The target is the actinomycete nucleoid-associated protein Lsr2: MAQKVKVLLLDDIDGGEADETVGFGLDGALYEIDLSDKHATELRDILEPFVRHARRARPKNAQGVRPARTQSNRDRSAEIREWARSRGLQVNDRGRIPATVIEQYENAH

The starting design is an 86-residue minibinder: QSPAERRIDYRIMARLAMLWLELPIPLIDFRERRIMKRDALRTIANWIRELQRLARRAKSSYTRNTALRLIAIFRAAARNVARQPQ

Folding the sequences together gives this model.
């Protein structure tokens, strides 16, 4: 008798068969759940009116894996400003960091 | 539908969306053994009671039916948790 083993993705809501993995974020934490097509569609449909009117934000995933020293109440950009000042680049103490400075930082790291 | 009724339904829909996003958290925490079965079930049961209140307050059939669908989903989640080993 031939037997095949399949990887079965289980729906995290009801234990049935899942069709996809859906990622989402809530309050700076990132989650993944496995959902049937039915559950994934319902999730997306109920969120759609709010997504339509939302502004895009920087993904929080990168911040979740960053070193602990970047978790102060200061702007997320404090690390980039400290690096930029050490290189002699002109940056403000607050407000938006120029895209060119961010690009140089990312290229060096 | 009146402007006041639209505001009520909008706030209900926002709460429904938030509850939908929050549901995975106790399920994940239970799966990863961070909380006990009874804690996950209590949280879901509290949310089902809230969903039932929201369905009663809804002013449109769309909003009410959305709440009813979430109640069914949350009940399925509770049944799934209840049948798992500790």
């Amino acid at each position: 008798m031939a037997q095949k083993v399949k990887v079965l993705l289980l729906d995290d809501i009801d234990g049935g068969e899942a069709d996809e993995t859906v990622g989402f974020g809530l309050d700076g934490a990132l989650y993944e759940i496995d959902l049937s097509d039915k559950h994934a569609t319902e999730l997306r449909d109920i969120l759609e009116p709010f997504v339509r009117h939302a502004r895009r934000a920087r993904p929080k995933n990168a911040q979740g894996v960053r070193p602990a020293r970047t978790q102060s109440n200061r702007d997320r950009s404090a690390e980039i400003r400290e690096w930029a000042r050490s290189r002699g680049l002109q940056v403000n103490d607050r407000g938006r960091i120029p895209a060119t400075v961010i690009e140089q930082y990312e290229n060096a790291h | 539908q009146s402007p006041a009724e639209r505001r009520i339904d909008y706030r209900i829909m926002a709460r429904l969306a938030m509850l939908w996003l929050e549901l995975p958290i106790p399920l994940i925490d239970f799966r990863e053994r961070r909380i006990m079965k009874r804690d996950a079930l209590r949280t879901i049961a509290n949310w089902i009671r809230e969903l039932q209140r929201l369905a009663r307050r809804a002013k449109s059939s769309y909003t009410r039916n959305t709440a009813l669908r979430l109640i069914a989903i949350f009940r399925a989640a509770a049944r799934n948790v209840a049948r798992q080993p500790q």

The site on Lsr2 combines helical residues (His39, Glu42, Leu43, Ile46, Leu47, Phe50), strand residues (Phe24, Leu26, Tyr31, Ile33) and a loop where Ile13 sits among aspartates. The binder meets it with helices 1 and 3. Every structure and effect on binding here comes from computational prediction, not measurement.

Each candidate makes a substitution in the reference, the best binder so far, which is initially the starting design.

## Candidate 1: p.Leu23Asp

Against the target, the p.Leu23Asp form is predicted to perform far worse than the reference. Leu23, in helix 1, rests against the target's Ile13, whereas the variant cannot be placed reliably. A carboxylate probably suits neither that hydrophobic partner nor the acidic loop around it.

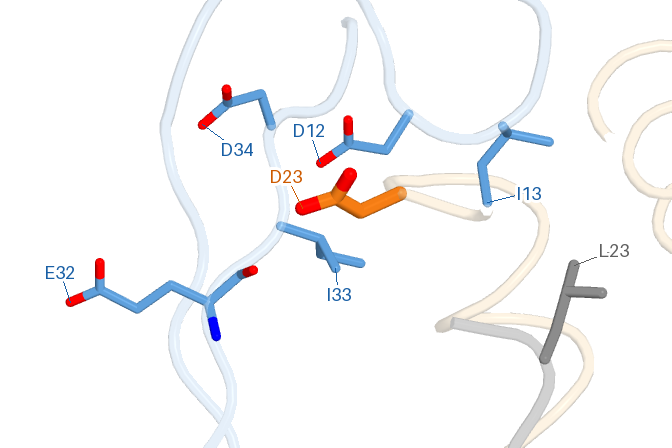
p.Leu23Asp overlaid on the earlier pose near target Asp12, Ile13 and Ile33, with the old side chain gray, the new one orange and target residues blue. Dashes in these pictures mark polar contacts in a single prediction; the text follows the consensus of the predictions, so the two can differ.

## Candidate 2: p.Tyr10Glu

Bearing p.Tyr10Glu, the binder is expected to bind less strongly. Tyr10, early in helix 1, lies against the target's Phe50, while glutamate finds no lasting partner. Losing that aromatic pairing is the likely cost.

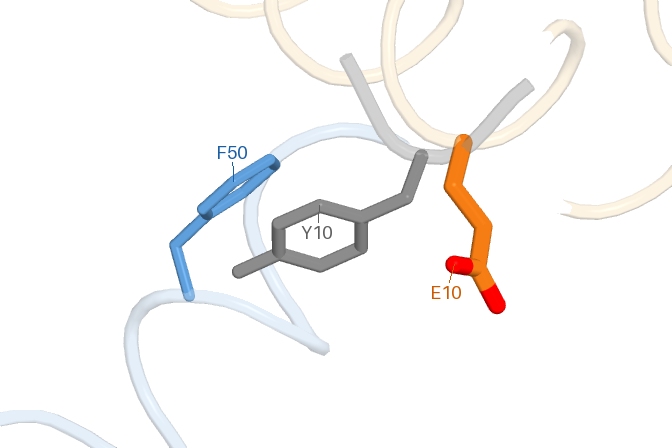
p.Tyr10Glu beside target Phe50.

## Candidate 3: p.Trp20Lys

The p.Trp20Lys variant is predicted to fall far below the reference. In helix 1, Trp20 spans the target's Ile13, His39, Glu42, Leu43 and Ile46. With lysine, the binding position becomes uncertain. A slim, charged chain presumably cannot replace a broad ring in this largely hydrophobic pocket.

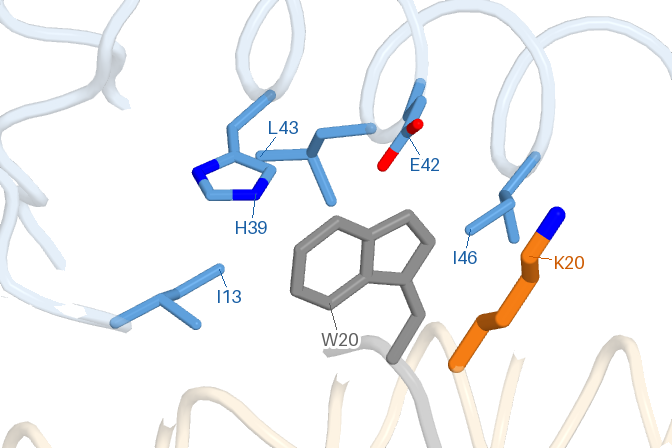
p.Trp20Lys among target Ile13, His39, Glu42, Leu43 and Ile46.

## Candidate 4: p.Leu16Lys

Introduced into the reference, p.Leu16Lys produces a large predicted loss in binding. Leu16, in helix 1, only grazes the target's Ile46, yet the variant has no dependable docking arrangement. So light a contact hardly explains the loss.

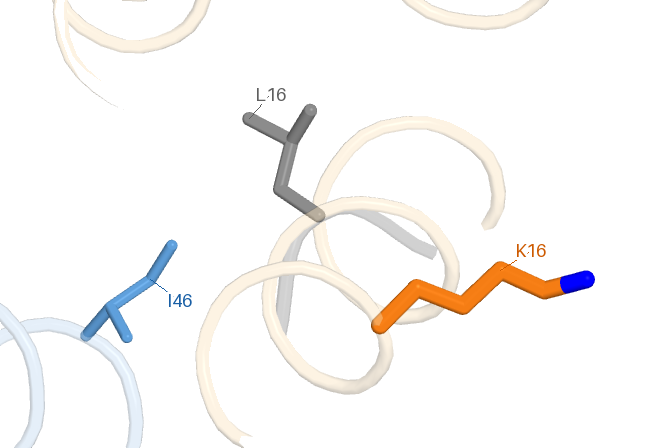
p.Leu16Lys overlaid on the earlier pose near target Ile46.

## Candidate 5: p.Ala76Glu

For p.Ala76Glu, predicted binding is down. Ala76, in helix 3, brushes the target's Ile13 and Asp14. Glutamate gains a salt bridge to target Lys38 and a hydrogen bond to His39, but also brings its negative charge close to Asp14. That repulsion may outweigh the gains.

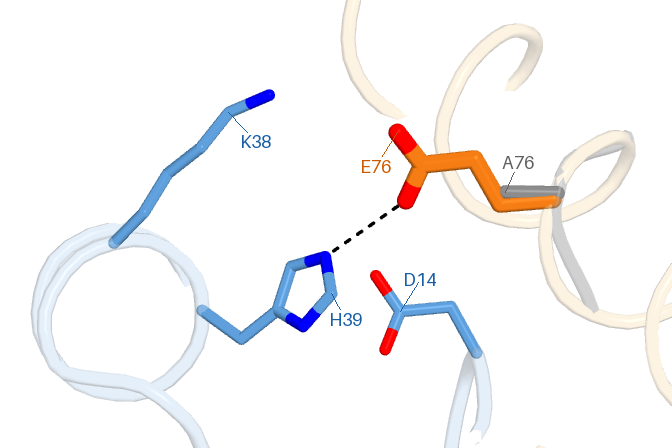
p.Ala76Glu near target Asp14, Lys38 and His39, with the old binder overlaid on the new pose.

## Candidate 6: p.Ala82Ser

The p.Ala82Ser form is modelled as on a par with the reference, which stays in place. Neither side chain keeps contact with the target from this helix 3 position, so the added hydroxyl probably has little to affect.

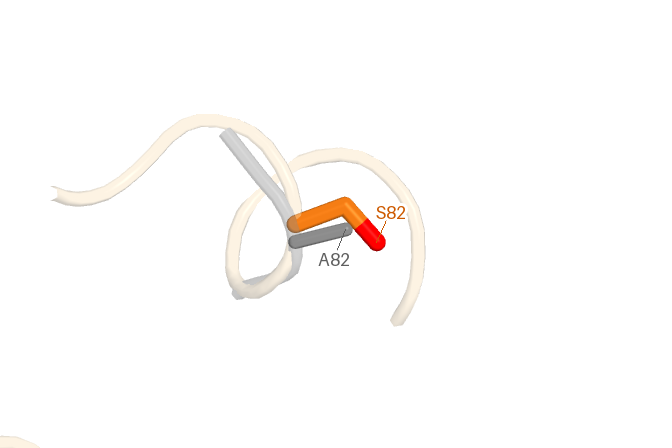
p.Ala82Ser, with no target residue close enough to draw.

## Candidate 7: p.Leu23Asn

With p.Leu23Asn, the binder is predicted to bind far less strongly. Leucine's contact with target Ile13 again gives way to an uncertain complex. Asparagine is neutral, so charge alone is unlikely to explain the aspartate result. Both remove a hydrophobic side chain.

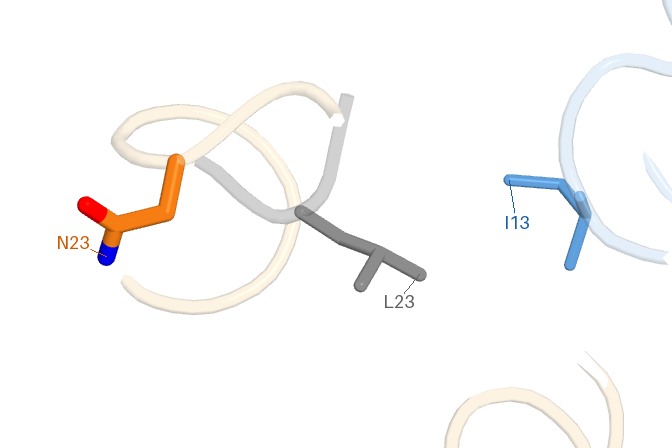
p.Leu23Asn overlaid on the earlier pose near target Ile13.

## Candidate 8: p.Leu70Phe

The p.Leu70Phe variant has a worse computed performance than the reference. In helix 3, Leu70 skims the target's Ile46, while phenylalanine presses against both Ile46 and Glu42.

The binder's Met13 and Ala17 also gain Ile46, and its Asn80 hydrogen-bonds to the target's Ile13 backbone. However, binder Thr66 and Arg69 lose their packing against Ile46 and Glu42, respectively. The ring seems to win contacts at its neighbors' expense.

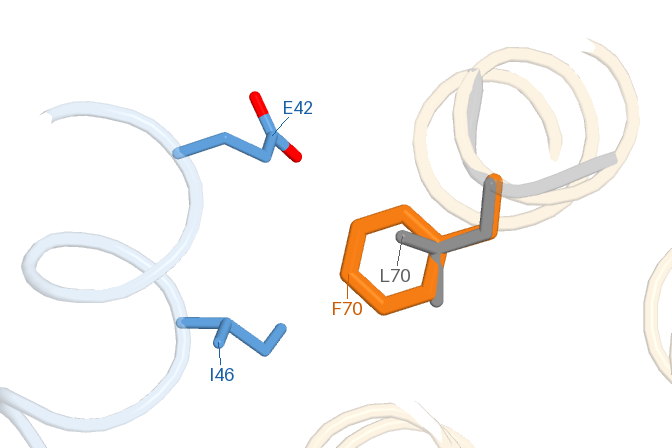
p.Leu70Phe near target Glu42 and Ile46, with the old binder overlaid on the new pose.

## Candidate 9: p.Ala14Ile

Placing p.Ala14Ile in the reference causes a steep drop in predicted binding. Both residues touch the target's Phe50 from helix 1, so the contacts offer no explanation. The branched side chain may be too bulky for the gap.

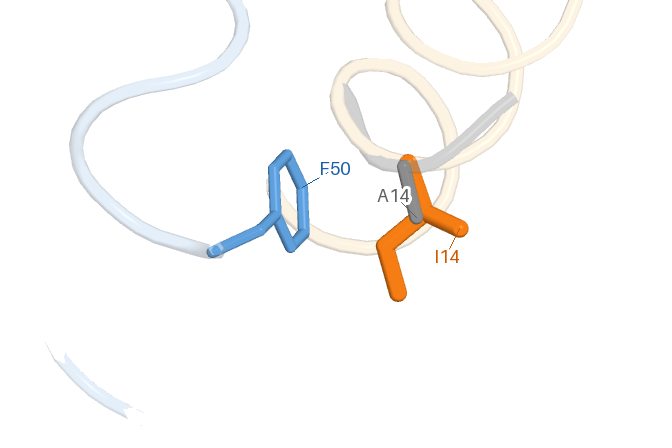
p.Ala14Ile beside target Phe50.

## Candidate 10: p.Ala77Pro

With p.Ala77Pro, computed binding is sharply down. Proline keeps alanine's contact with target Ile13, but farther along helix 3, Asn80 loses the target's Asp14 and Arg83 loses its hydrogen bond to that residue's backbone. Proline lacks the amide hydrogen a helix relies on, and probably distorts this stretch.

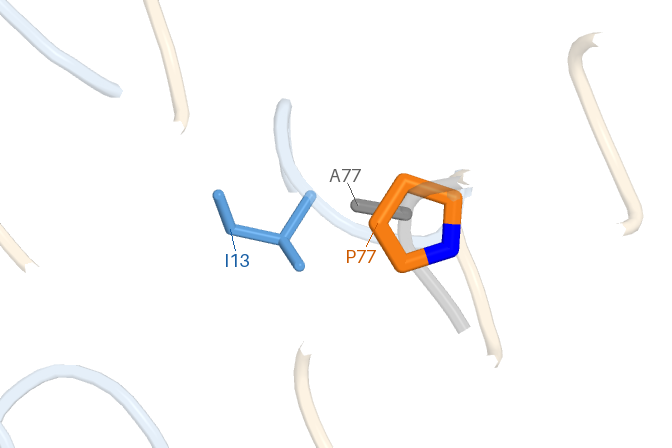
p.Ala77Pro beside target Ile13.

## Candidate 11: p.Tyr10Asp

The p.Tyr10Asp form is expected to perform worse than the reference. Like glutamate, aspartate fails to keep tyrosine's contact with target Phe50, and binder Trp20 also loses target His39. Both acids appear to be poor partners for the Phe50 ring.

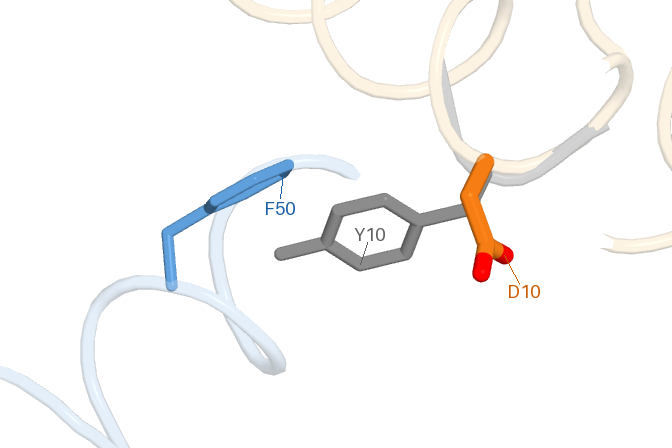
p.Tyr10Asp beside target Phe50.

## Candidate 12: p.Glu22Asn

Carrying p.Glu22Asn, the binder has weaker predicted binding. Old and new residues alike just reach the target's Leu26 from helix 1, so contacts do not account for the change. Asparagine's low preference for helices may contribute.

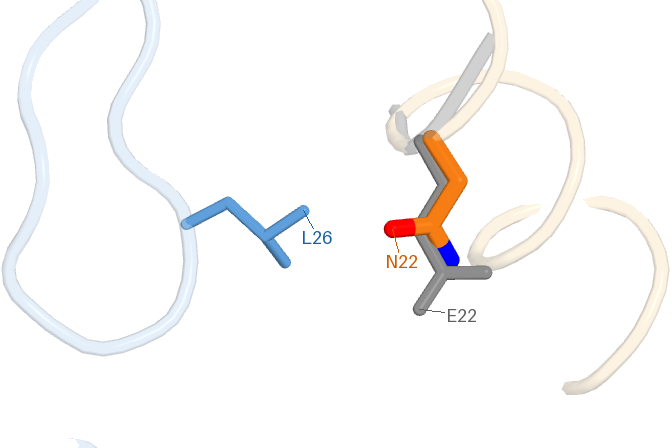
p.Glu22Asn near target Leu26.

## Candidate 13: p.Ile25Phe

The p.Ile25Phe variant is modelled as far worse than the reference. Ile25, in helix 1, sits against the target's Tyr31. Phenylalanine keeps that contact and adds target Leu26, but the ring may be too large to settle well against these strand residues.

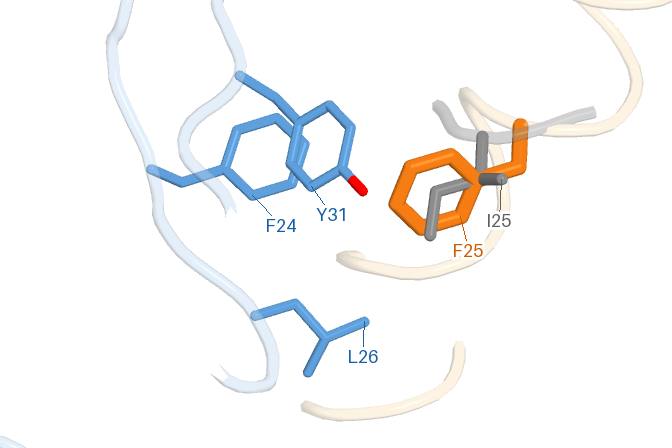
p.Ile25Phe near target Phe24, Leu26 and Tyr31.

## Candidate 14: p.Glu22Arg

Introducing p.Glu22Arg produces essentially no net change in predicted binding, and it is not kept. Arginine trades a faint contact with target Leu26 for a salt bridge to Asp27, while binder Asn80 gains a hydrogen bond to the target's Ile13 backbone. Glutamate and arginine both favor helices, which may matter more here than charge.

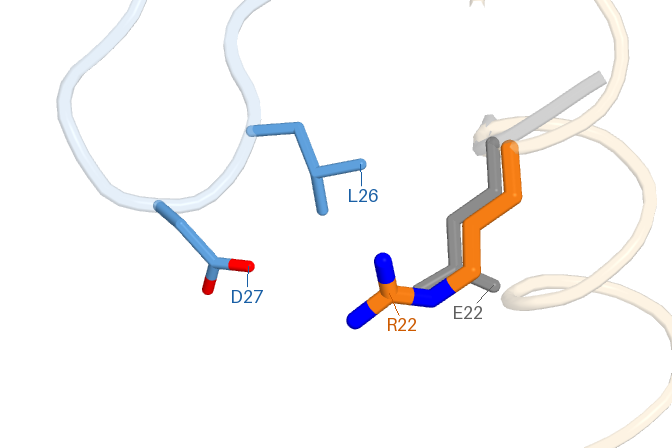
p.Glu22Arg near target Leu26 and Asp27.

## Candidate 15: p.Trp20Phe

For p.Trp20Phe, predicted binding is up, and this candidate becomes the reference. Phenylalanine retains the target's Ile13, Glu42 and Leu43 while giving up His39 and Ile46.

Meanwhile, binder Ala17 reaches target Ile46, Ile73 reaches target Ile13, and Asn80 hydrogen-bonds to the Ile13 backbone. The smaller ring seems to fill the pocket while letting both helices settle closer.

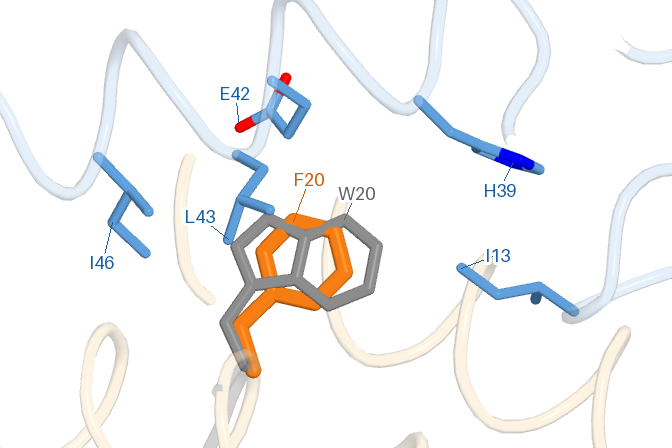
p.Trp20Phe among target Ile13, His39, Glu42, Leu43 and Ile46.

## Candidate 16: p.Leu16Gly

The p.Leu16Gly form is predicted to perform far worse than the new reference. Leucine's marginal contact with target Ile46 disappears, and the complex is poorly defined. Since lysine also fares badly, Leu16 may provide hydrophobic support for the binder's own fold.

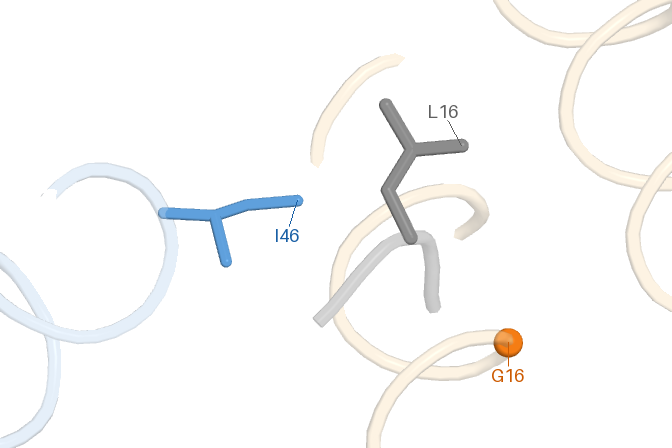
p.Leu16Gly overlaid on the earlier pose near target Ile46.

## Candidate 17: p.Pro24Leu

Bearing p.Pro24Leu, the binder is expected to bind more strongly, and it becomes the reference, retaining Phe20. In helix 1, proline touches the target's Phe24 and Ile33. Leucine keeps both and extends to Ile13 and Leu43.

The binder's Ile25 and Ile28 now meet target Phe24, although its Leu23 and Ala77 lose target Ile13. Leucine probably fills the hydrophobic space better and may also make the helix more regular.

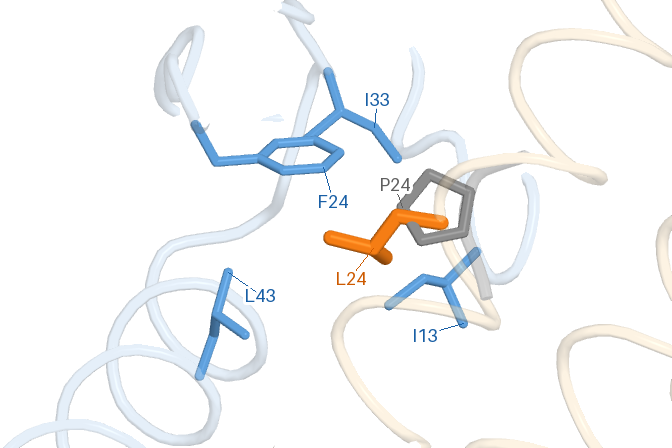
p.Pro24Leu among target Ile13, Phe24, Ile33 and Leu43.

## Candidate 18: p.Phe20Leu

The p.Phe20Leu variant is computed to perform worse than the reference. Leucine holds the target's Leu43 but loses Ile13 and Glu42, and binder Ala17 loses target Ile46. Hydrophobicity alone appears insufficient: the pocket seems to prefer a ring's breadth.

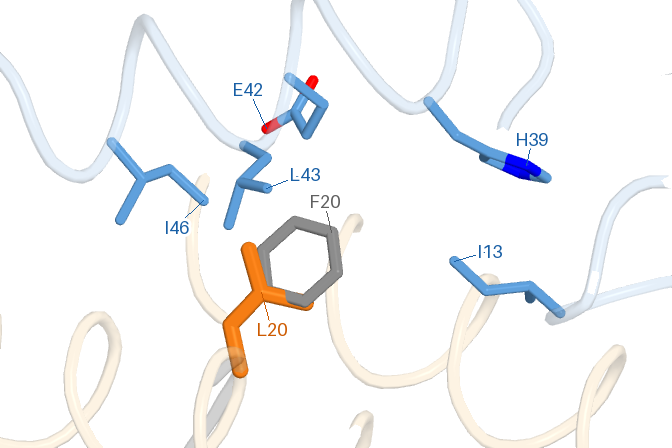
p.Phe20Leu among target Ile13, His39, Glu42, Leu43 and Ile46.

## Candidate 19: p.Asn80Phe

Added to the reference, p.Asn80Phe leaves predicted binding about the same and is not kept. From helix 3, both residues touch the target's Ile13 and Asp14. Phenylalanine adds Gly15 but gives up the hydrogen bond to the Ile13 backbone, plausibly an even trade.

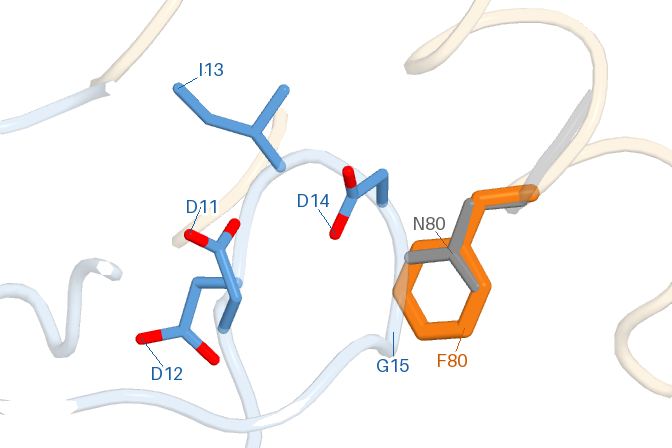
p.Asn80Phe beside the target loop from Asp11 to Gly15.

## What Lsr2 wants from a binder

The best design carries p.Trp20Phe/p.Pro24Leu. Its predicted binding is far better than the starting design's, and its interface is modelled with confidence.

Its sequence is: QSPAERRIDYRIMARLAMLFLELLIPLIDFRERRIMKRDALRTIANWIRELQRLARRAKSSYTRNTALRLIAIFRAAARNVARQPQ

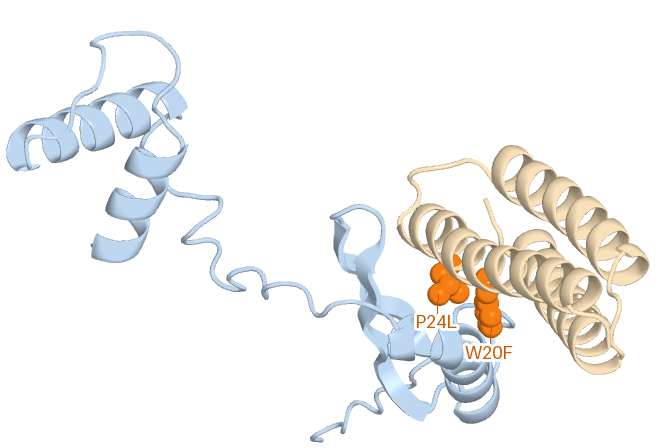
The whole final complex, with the target pale blue, the binder pale orange and the substituted side chains as orange spheres.

The predictions favor a closely fitted hydrophobic face on helix 1. At its center, binder position 20 does best with phenylalanine and position 24 with leucine, both meeting target Ile13 and Leu43. Around target Phe50, they favor tyrosine over an acid at position 10 and a small residue at 14. They also favor isoleucine over phenylalanine at 25, facing target Tyr31, and leucine at 16 and 23, though 23 was varied only before Leu24 arrived.

The binder's Leu21, Leu27, Ile28 and Ile73 add hydrophobic contacts. Its Arg31 and Arg69 form salt bridges with target Asp12 and Glu42, and Arg83 hydrogen-bonds to the target's Asp14 backbone. None of these was varied, so their importance is inferred from the model alone.

The predictions disfavor charged or polar replacements on the hydrophobic face, extra bulk at binder positions 14, 25 and 70, an acid at 76 beside target Asp14, glycine at 16, asparagine at 22 and proline at 77. Arginine at 22, phenylalanine at 80 and serine at 82 are tolerated without benefit. Throughout, how well a side chain fits among its neighbors appears to matter more than how many target residues it touches.